# Reading a minibinder's interface with a DUF4325 protein

The target is a DUF4325 domain-containing protein from Cyclobacteriaceae, possibly a single domain of it. Its site combines loops bearing a phenylalanine and several serines with a helical surface bearing methionine, leucine and tyrosine.

Target sequence: MLIRVAHIVKETFTNQAGHDFYLHLKEVLKKGETIEVSFKDASAPSSSFLNSSFGALIEEIGLQEFLSLVKPRELTPTQAQMLKYYIQGFKSDSTKH

Starting minibinder, 94 residues: SLRATQERIRRLLEELAARIEREATDPEAAAYLRAQVRAMIDDVGDPEWLPLLLEALAEEIARRLGDEALRELSDDLRDIRDAIREARREAARQ

Backbone model:
């Protein structure tokens, strides 16, 4: 199933926008399907947005389940680097054990 | 010091936001970019994140205000880039 960030939120810079996106992700995930998350026409996300959206989901279902279900798409090179950096923050803790 | 450099980055970002607000003819674009700058100010404490945020900000300025506006802001953006590089050097010494 494909969803577009720019169709769900007006911006990607705030905790509120991130929480709104998180609630939408949760509704779609109830169907048990893989979700393609398109960043087409969306601004690069802030840490506040990511913490309230992807971060909140990762804390809830775990990193491995998140990576299996949520597939970011249509990222600019900058956005891809930002998401990679963000995800690495979760891996560094788990790789110490 | 790292804290002093982070405060300089915050000040430079505030000056950039103020300049965008004064000079933009599209108030919706200016408001959007101001919100992006404010989010970047909130992340000043993570020197590794800042270069990515600056790249994203430059891309958004070009998209919303055009390439001429980006060129007019190039000195401001360069000053911020240089301060970010200093912050990353300071953080690496710890």
């Amino acid at each position: 199933m494909l969803i577009r960030v720019a169709h769900i939120v007006k911006e990607t810079f705030t905790n509120q926008a991130g929480h709104d996106f998180y609630l939408h992700l949760k509704e779609v995930l109830k169907k048990g399907e893989t979700i393609e998350v398109s960043f087409k026409d969306a601004s690069a996300p802030s840490s506040s947005f990511l913490n309230s959206s992807f971060g909140a989901l990762i804390e809830e279902i775990g990193l491995q389940e998140f990576l299996s279900l949520v597939k970011p798409r249509e990222l600019t090179p900058t956005q891809a680097q930002m998401l990679k950096y963000y995800i690495q923050g979760f891996k560094s803790d788990s790789t110490k054990h | 010091s790292l804290r002093a450099t982070q405060e300089r980055i915050r000040r430079l970002l505030e000056e950039l936001a103020a300049r965008i607000e004064r000079e933009a003819t599209d108030p919706e674009a200016a408001a959007y970019l101001r919100a992006q700058v404010r989010a970047m100010i909130d992340d000043v404490g993570d020197p590794e994140w800042l270069p990515l945020l600056l790249e994203a900000l430059a891309e958004e300025i070009a998209r919303r205000l055009g390439d001429e506006a980006l060129r007019e802001l190039s000195d401001d953006l360069r000053d911020i880039r240089d301060a970010i590089r200093e912050a990353r050097r300071e953080a690496a010494r710890q």

Every structure and binding effect described here is computed, and none is measured. Each mutant is compared with the parent sequence, meaning the best design up to that point.

## Helix 3 against the target's Met82

Binder Leu53 grazes the target's Pro45 and Met82. What happens with L53A?

Prediction: The mutant scores far below the parent sequence and cannot be placed reliably on the target. Leucine's bulk may support the binder's own helices more than its light contacts suggest.

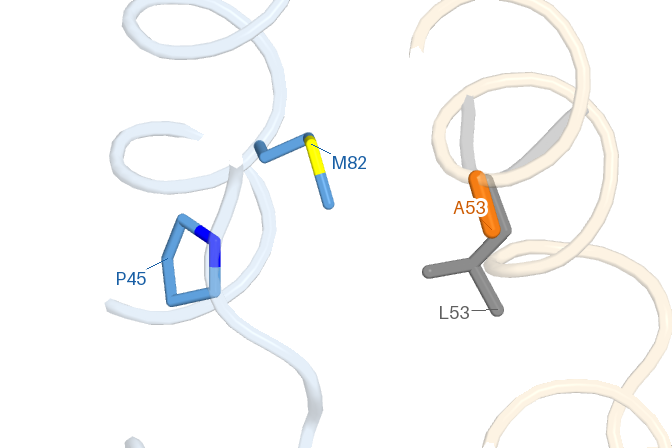
L53A near target Pro45 and Met82, with the old side chain gray, the new one orange and target residues blue. Here and below, any dashes link polar atoms that lie close in one sampled model; the text counts only contacts that most of the models share.

Binder Trp49 rests against target Ser47, Leu50, Met82 and Tyr85. How does W49M fare?

Prediction: The replacement is expected to hurt. The binder shifts, and Met49 meets target Lys84 and Ile87 instead. A flexible chain probably cannot cover the patch as a broad ring does.

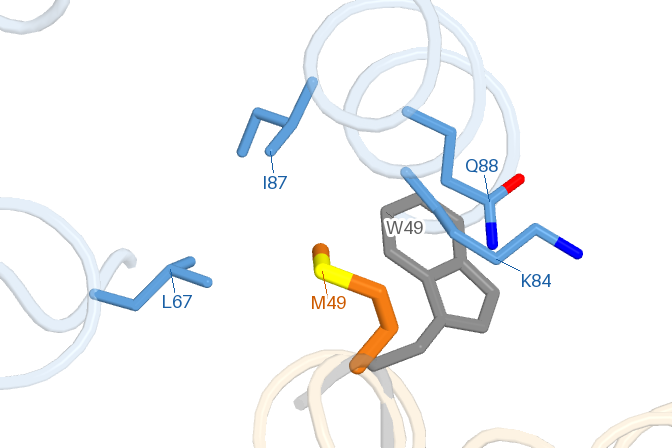
W49M with target Leu67, Lys84, Ile87 and Gln88.

## The target's loops and neighboring helices

Ala35, on binder helix 2, lightly brushes target Phe13. What does A35K do?

Prediction: It is predicted to diminish binding sharply, and no dependable pose emerges. A long, charged side chain may fit badly beside the aromatic ring.

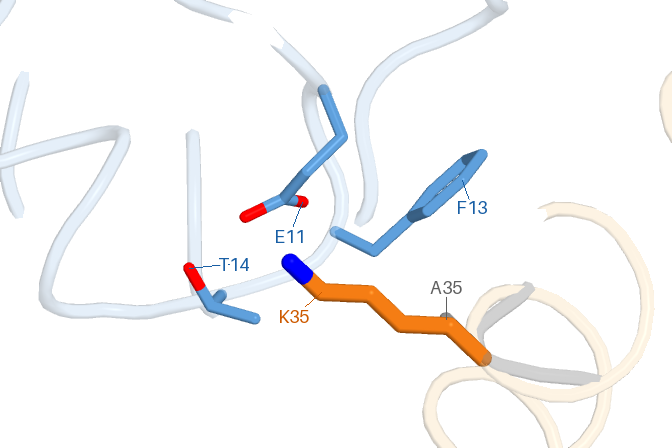
A35K beside target Glu11, Phe13 and Thr14.

What if A35K is paired with A56G, where the binder's alanine just reaches target Ala44, Thr78 and Met82?

Prediction: This is a much poorer predicted binder, again with an uncertain placement. Glycine may loosen helix 3, but A35K alone already carries a large penalty.

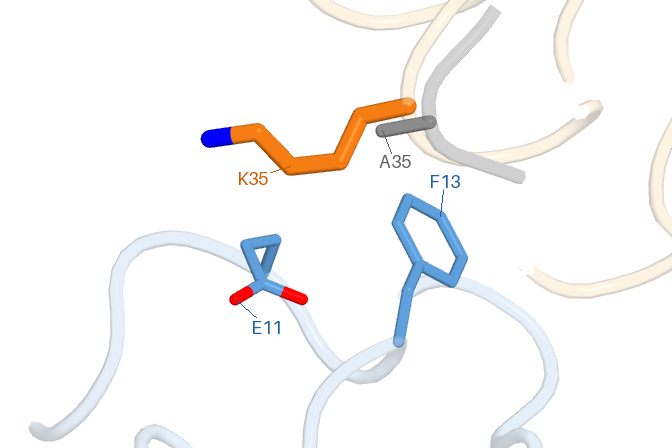
A35K in the double mutant, with target Glu11 and Phe13.

Binder Glu60 hydrogen-bonds to target Ser43. What follows from E60H?

Prediction: Expected affinity falls steeply, leaving no convincing bound arrangement. Histidine may lack the reach or geometry with which the carboxylate accepts serine's hydrogen bond.

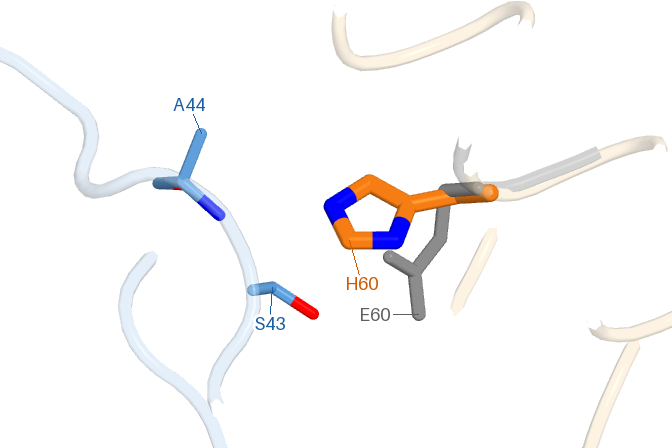
E60H next to target Ser43 and Ala44.

Binder Trp49 covers the patch around target Met82, while binder Leu52 lies against target Gln81 and Met82. How do W49Q and L52Q perform together?

Prediction: The pair scores far below the parent sequence, with no trustworthy pose. Polar amides probably make a poor cover for this largely nonpolar surface, though the two effects cannot be separated.

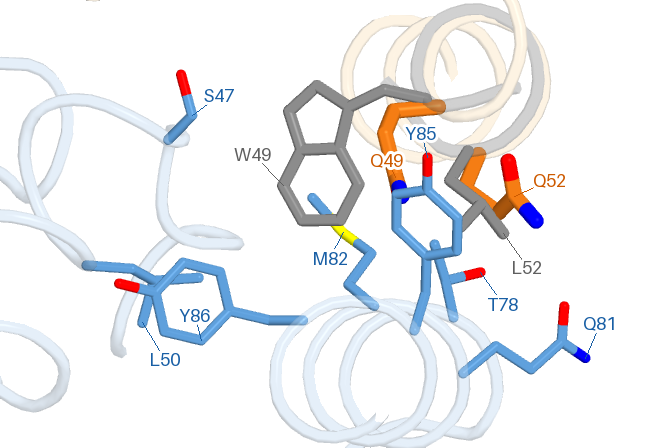
W49Q and L52Q facing target Leu50, Gln81, Met82 and Tyr85.

Binder Gln36 leans on target Phe13. What is the effect of Q36F?

Prediction: It is expected to reduce affinity, and the binder's position becomes uncertain. An aromatic ring alone apparently does not satisfy this spot.

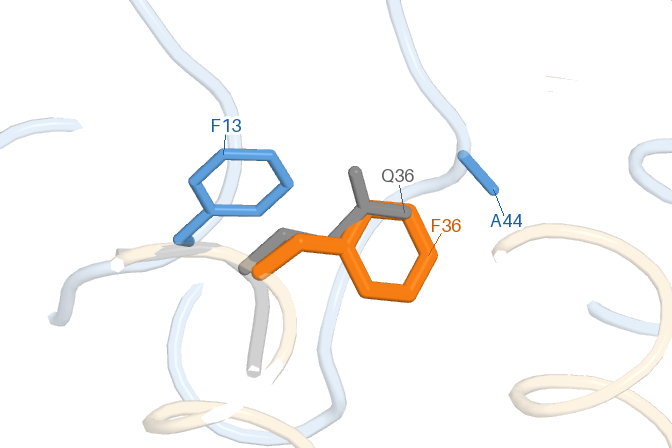
Q36F with target Phe13 and Ala44.

Binder Ala39 sits against target Phe13, and binder Glu60 bonds to target Ser43. What comes of combining A39G with E60R?

Prediction: The combination is expected to hurt badly and yields no reliable complex. Glycine removes a packing methyl group, and arginine puts a hydrogen-bond donor in place of an acceptor. Either could be responsible.

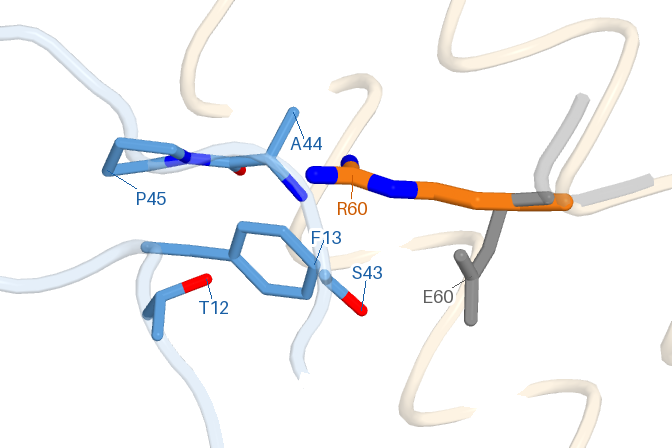
E60R with target Phe13, Ser43, Ala44 and Pro45.

Binder Gln36 contacts target Phe13, and binder Glu55 contacts target Thr78. How do Q36Y and E55H fare together?

Prediction: The mutant scores above the starting design and becomes the parent sequence, carrying both replacements forward. Tyr36 keeps the Phe13 contact and adds a hydrogen bond to the backbone of target Ala44, while His55 only skims Thr78. The hydroxyl could explain why tyrosine differs from phenylalanine here, although this mutant does not isolate it.

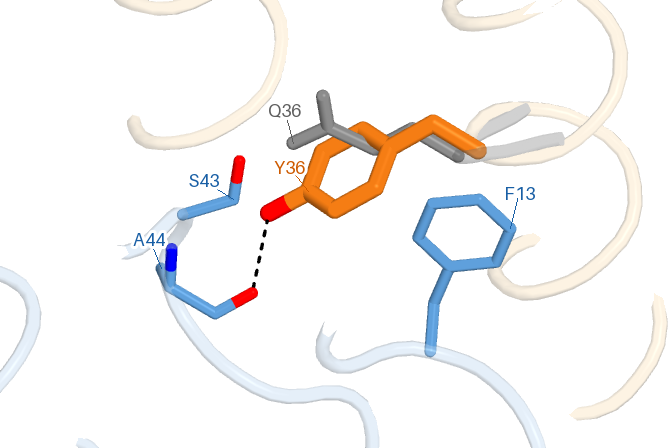
Q36Y among target Phe13, Ser43 and Ala44.

## Helix 3 along the target's Thr78 and Met82

In the new parent sequence, binder Leu53 presses on target Met82. What does L53I change?

Prediction: It is predicted to boost binding greatly and joins the parent sequence. Ile53 itself hardly meets Met82, but contacts appear elsewhere: binder Tyr36, Met40 and Asp43 settle against target Ser43, Ser46 and Ser47, respectively. Isoleucine keeps the bulk that alanine lacks, and its different branching may adjust how the helices sit.

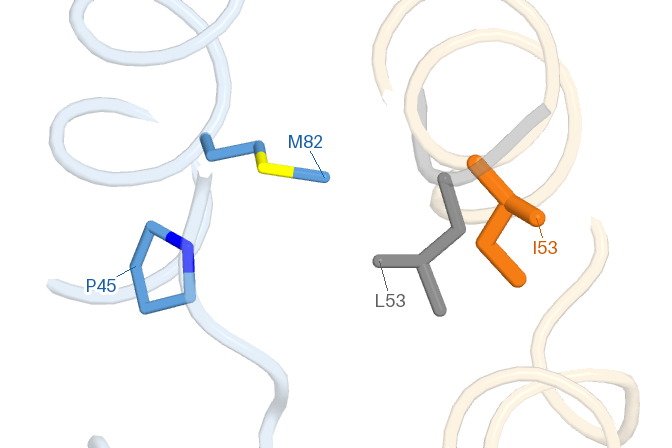
L53I near target Pro45 and Met82.

Binder His55 now rests on target Thr78. How does H55Y compare?

Prediction: It scores about level with the parent sequence, so histidine stays. Tyrosine makes the same contact, suggesting that either ring serves.

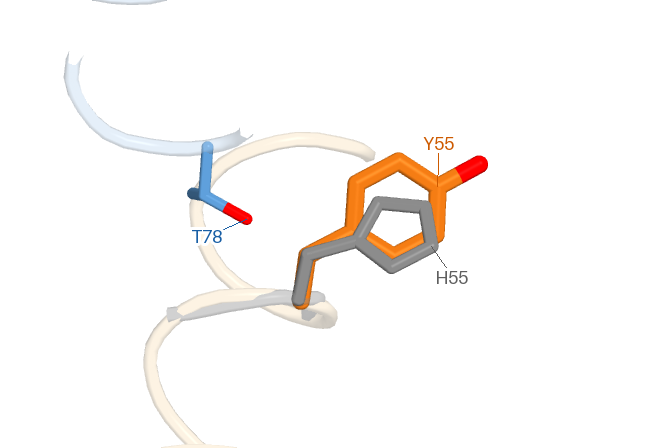
H55Y beside target Thr78.

## Helix 2 around the target's Phe13

Binder Ala39 still lies against target Phe13. What happens with A39R?

Prediction: The mutant is a far poorer predicted binder, without a credible docking position. The space that holds a methyl group probably cannot take arginine.

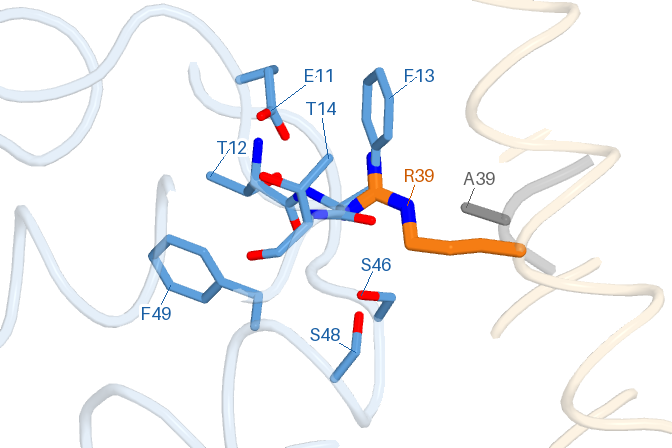
A39R with target Phe13, Ser46, Ser48 and Phe49.

Binder Tyr36 touches target Phe13 and Ser43 and bonds to the Ala44 backbone. What does Y36Q do?

Prediction: This replacement is expected to reduce affinity greatly. Gln36 retains only the Phe13 contact, and the pose moves. Binder Tyr32, Asp43 and Glu60 lose their packing against target Glu11, Ser47 and Ser43, respectively. This single change isolates the value of Tyr36 in the current background, where it seems to steady the wider interface.

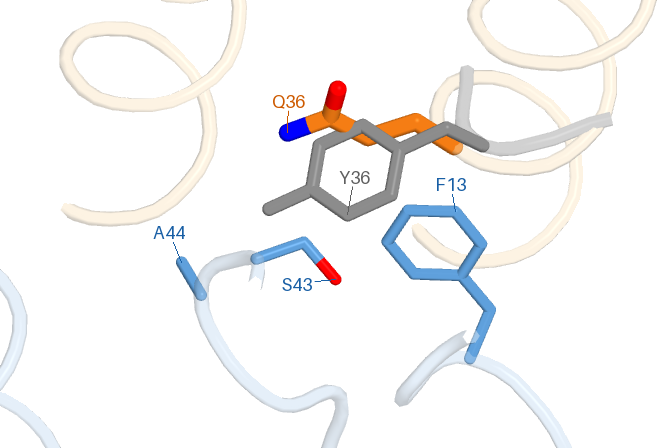
Y36Q with target Phe13, Ser43 and Ala44.

## Across both binder helices

Binder Trp49 spans the target's helical patch, and binder Arg63 hydrogen-bonds to the backbone of target Asp41. What about W49E with R63Y?

Prediction: Together they are predicted to diminish binding severely. Glu49 reaches only target Tyr85, although Tyr63 bonds to Asp41 and binder Glu59 gains packing against target Thr78. Losing tryptophan's broad surface is a likely cause, but R63Y may contribute.

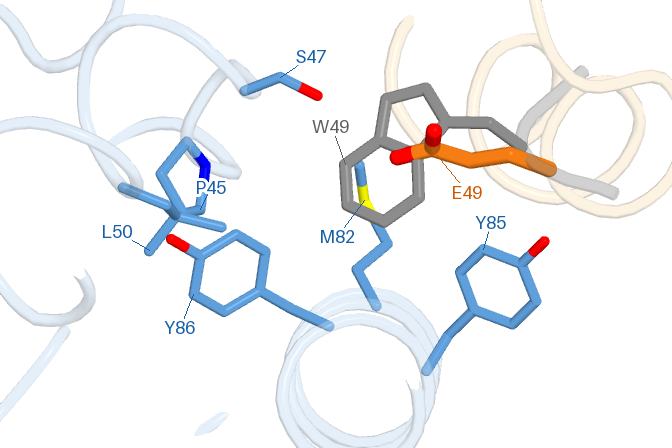
W49E facing target Ser47, Leu50, Met82 and Tyr85.

Binder Tyr32 lies against target Glu11 and Phe13 and bonds to Ser43, while binder Glu59 bonds to target Thr76 and Thr78. How do Y32V and E59N fare?

Prediction: The mutant scores below the parent sequence. Val32 merely brushes Phe13, and Asn59 scarcely reaches Thr78. Packing also disappears between binder Trp49 and target Leu50, and between binder Glu60 and target Ser43. Both new side chains appear too short for the old contacts, and valine has no hydroxyl to offer.

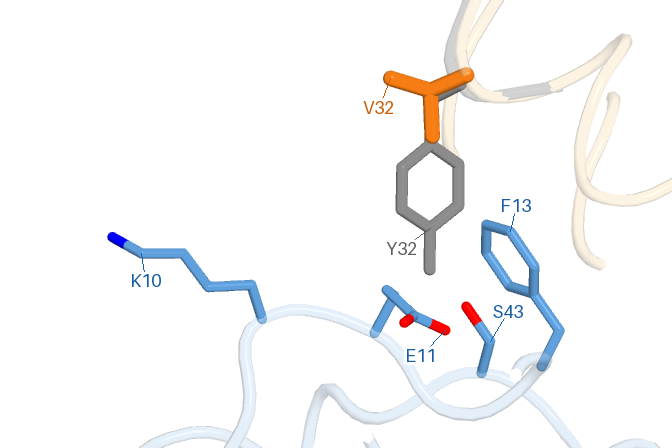
Y32V near target Lys10, Glu11, Phe13 and Ser43.

Binder Tyr36 engages target Phe13, Ser43 and Ala44, whereas binder Pro51 has no lasting target contact. What results from Y36Q plus P51R?

Prediction: The pair is expected to hurt greatly. Gln36 touches only Phe13, and Arg51 finds no stable partner on the target. Binder Tyr32, Trp49 and Leu52 gain packing against target Ser43, Ser46 and Tyr85, respectively, while binder Tyr32, Ala39 and Met40 lose it against target Glu11, Phe13 and Ser46. Removing Tyr36 is probably enough to explain the drop.

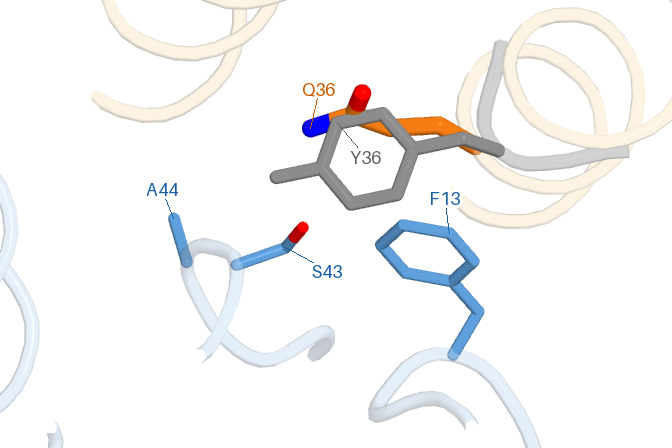
Y36Q in the double mutant, with target Phe13, Ser43 and Ala44.

## The whole interface

The best design carries Q36Y, L53I and E55H. It is a far better predicted binder than the starting design, with a confidently modelled interface.

Final sequence: SLRATQERIRRLLEELAARIEREATDPEAAAYLRAYVRAMIDDVGDPEWLPLILHALAEEIARRLGDEALRELSDDLRDIRDAIREARREAARQ

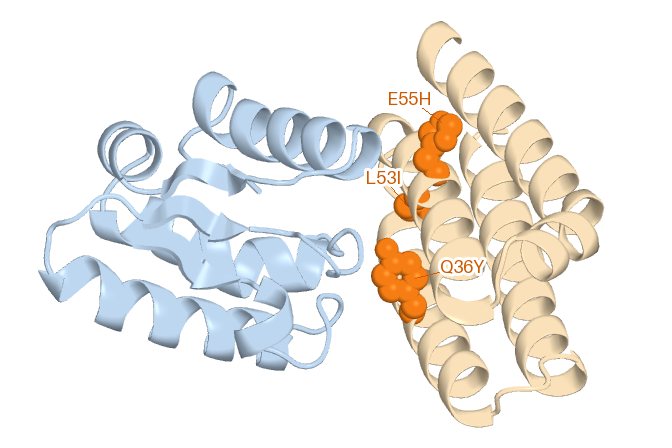
The final complex, with the target pale blue, the binder pale orange and the side chains changed by Q36Y, L53I and E55H as orange spheres.

The predictions favor a binder that surrounds target Phe13 with tyrosines at positions 32 and 36, whose hydroxyls can reach the target's Ser43 and Ala44, and with small alanines at 35 and 39. On the helical patch around target Met82, they favor a broad tryptophan at binder position 49 and isoleucine at 53, with Leu52 alongside.

Polar contacts complete the modelled interface: binder Asp43 with target Ser47, Asp46 with Tyr85, Glu59 with Thr76 and Thr78, Glu60 with Ser43, and Arg63 with the Asp41 backbone. Of these binder residues, only Glu60 is tested alone, and its carboxylate is preferred to histidine. Position 55 accepts histidine or tyrosine about equally.

The predictions argue against long, charged side chains at binder positions 35 and 39, glutamine or phenylalanine at 36, narrower or polar residues at 49, and trimming position 53 to alanine.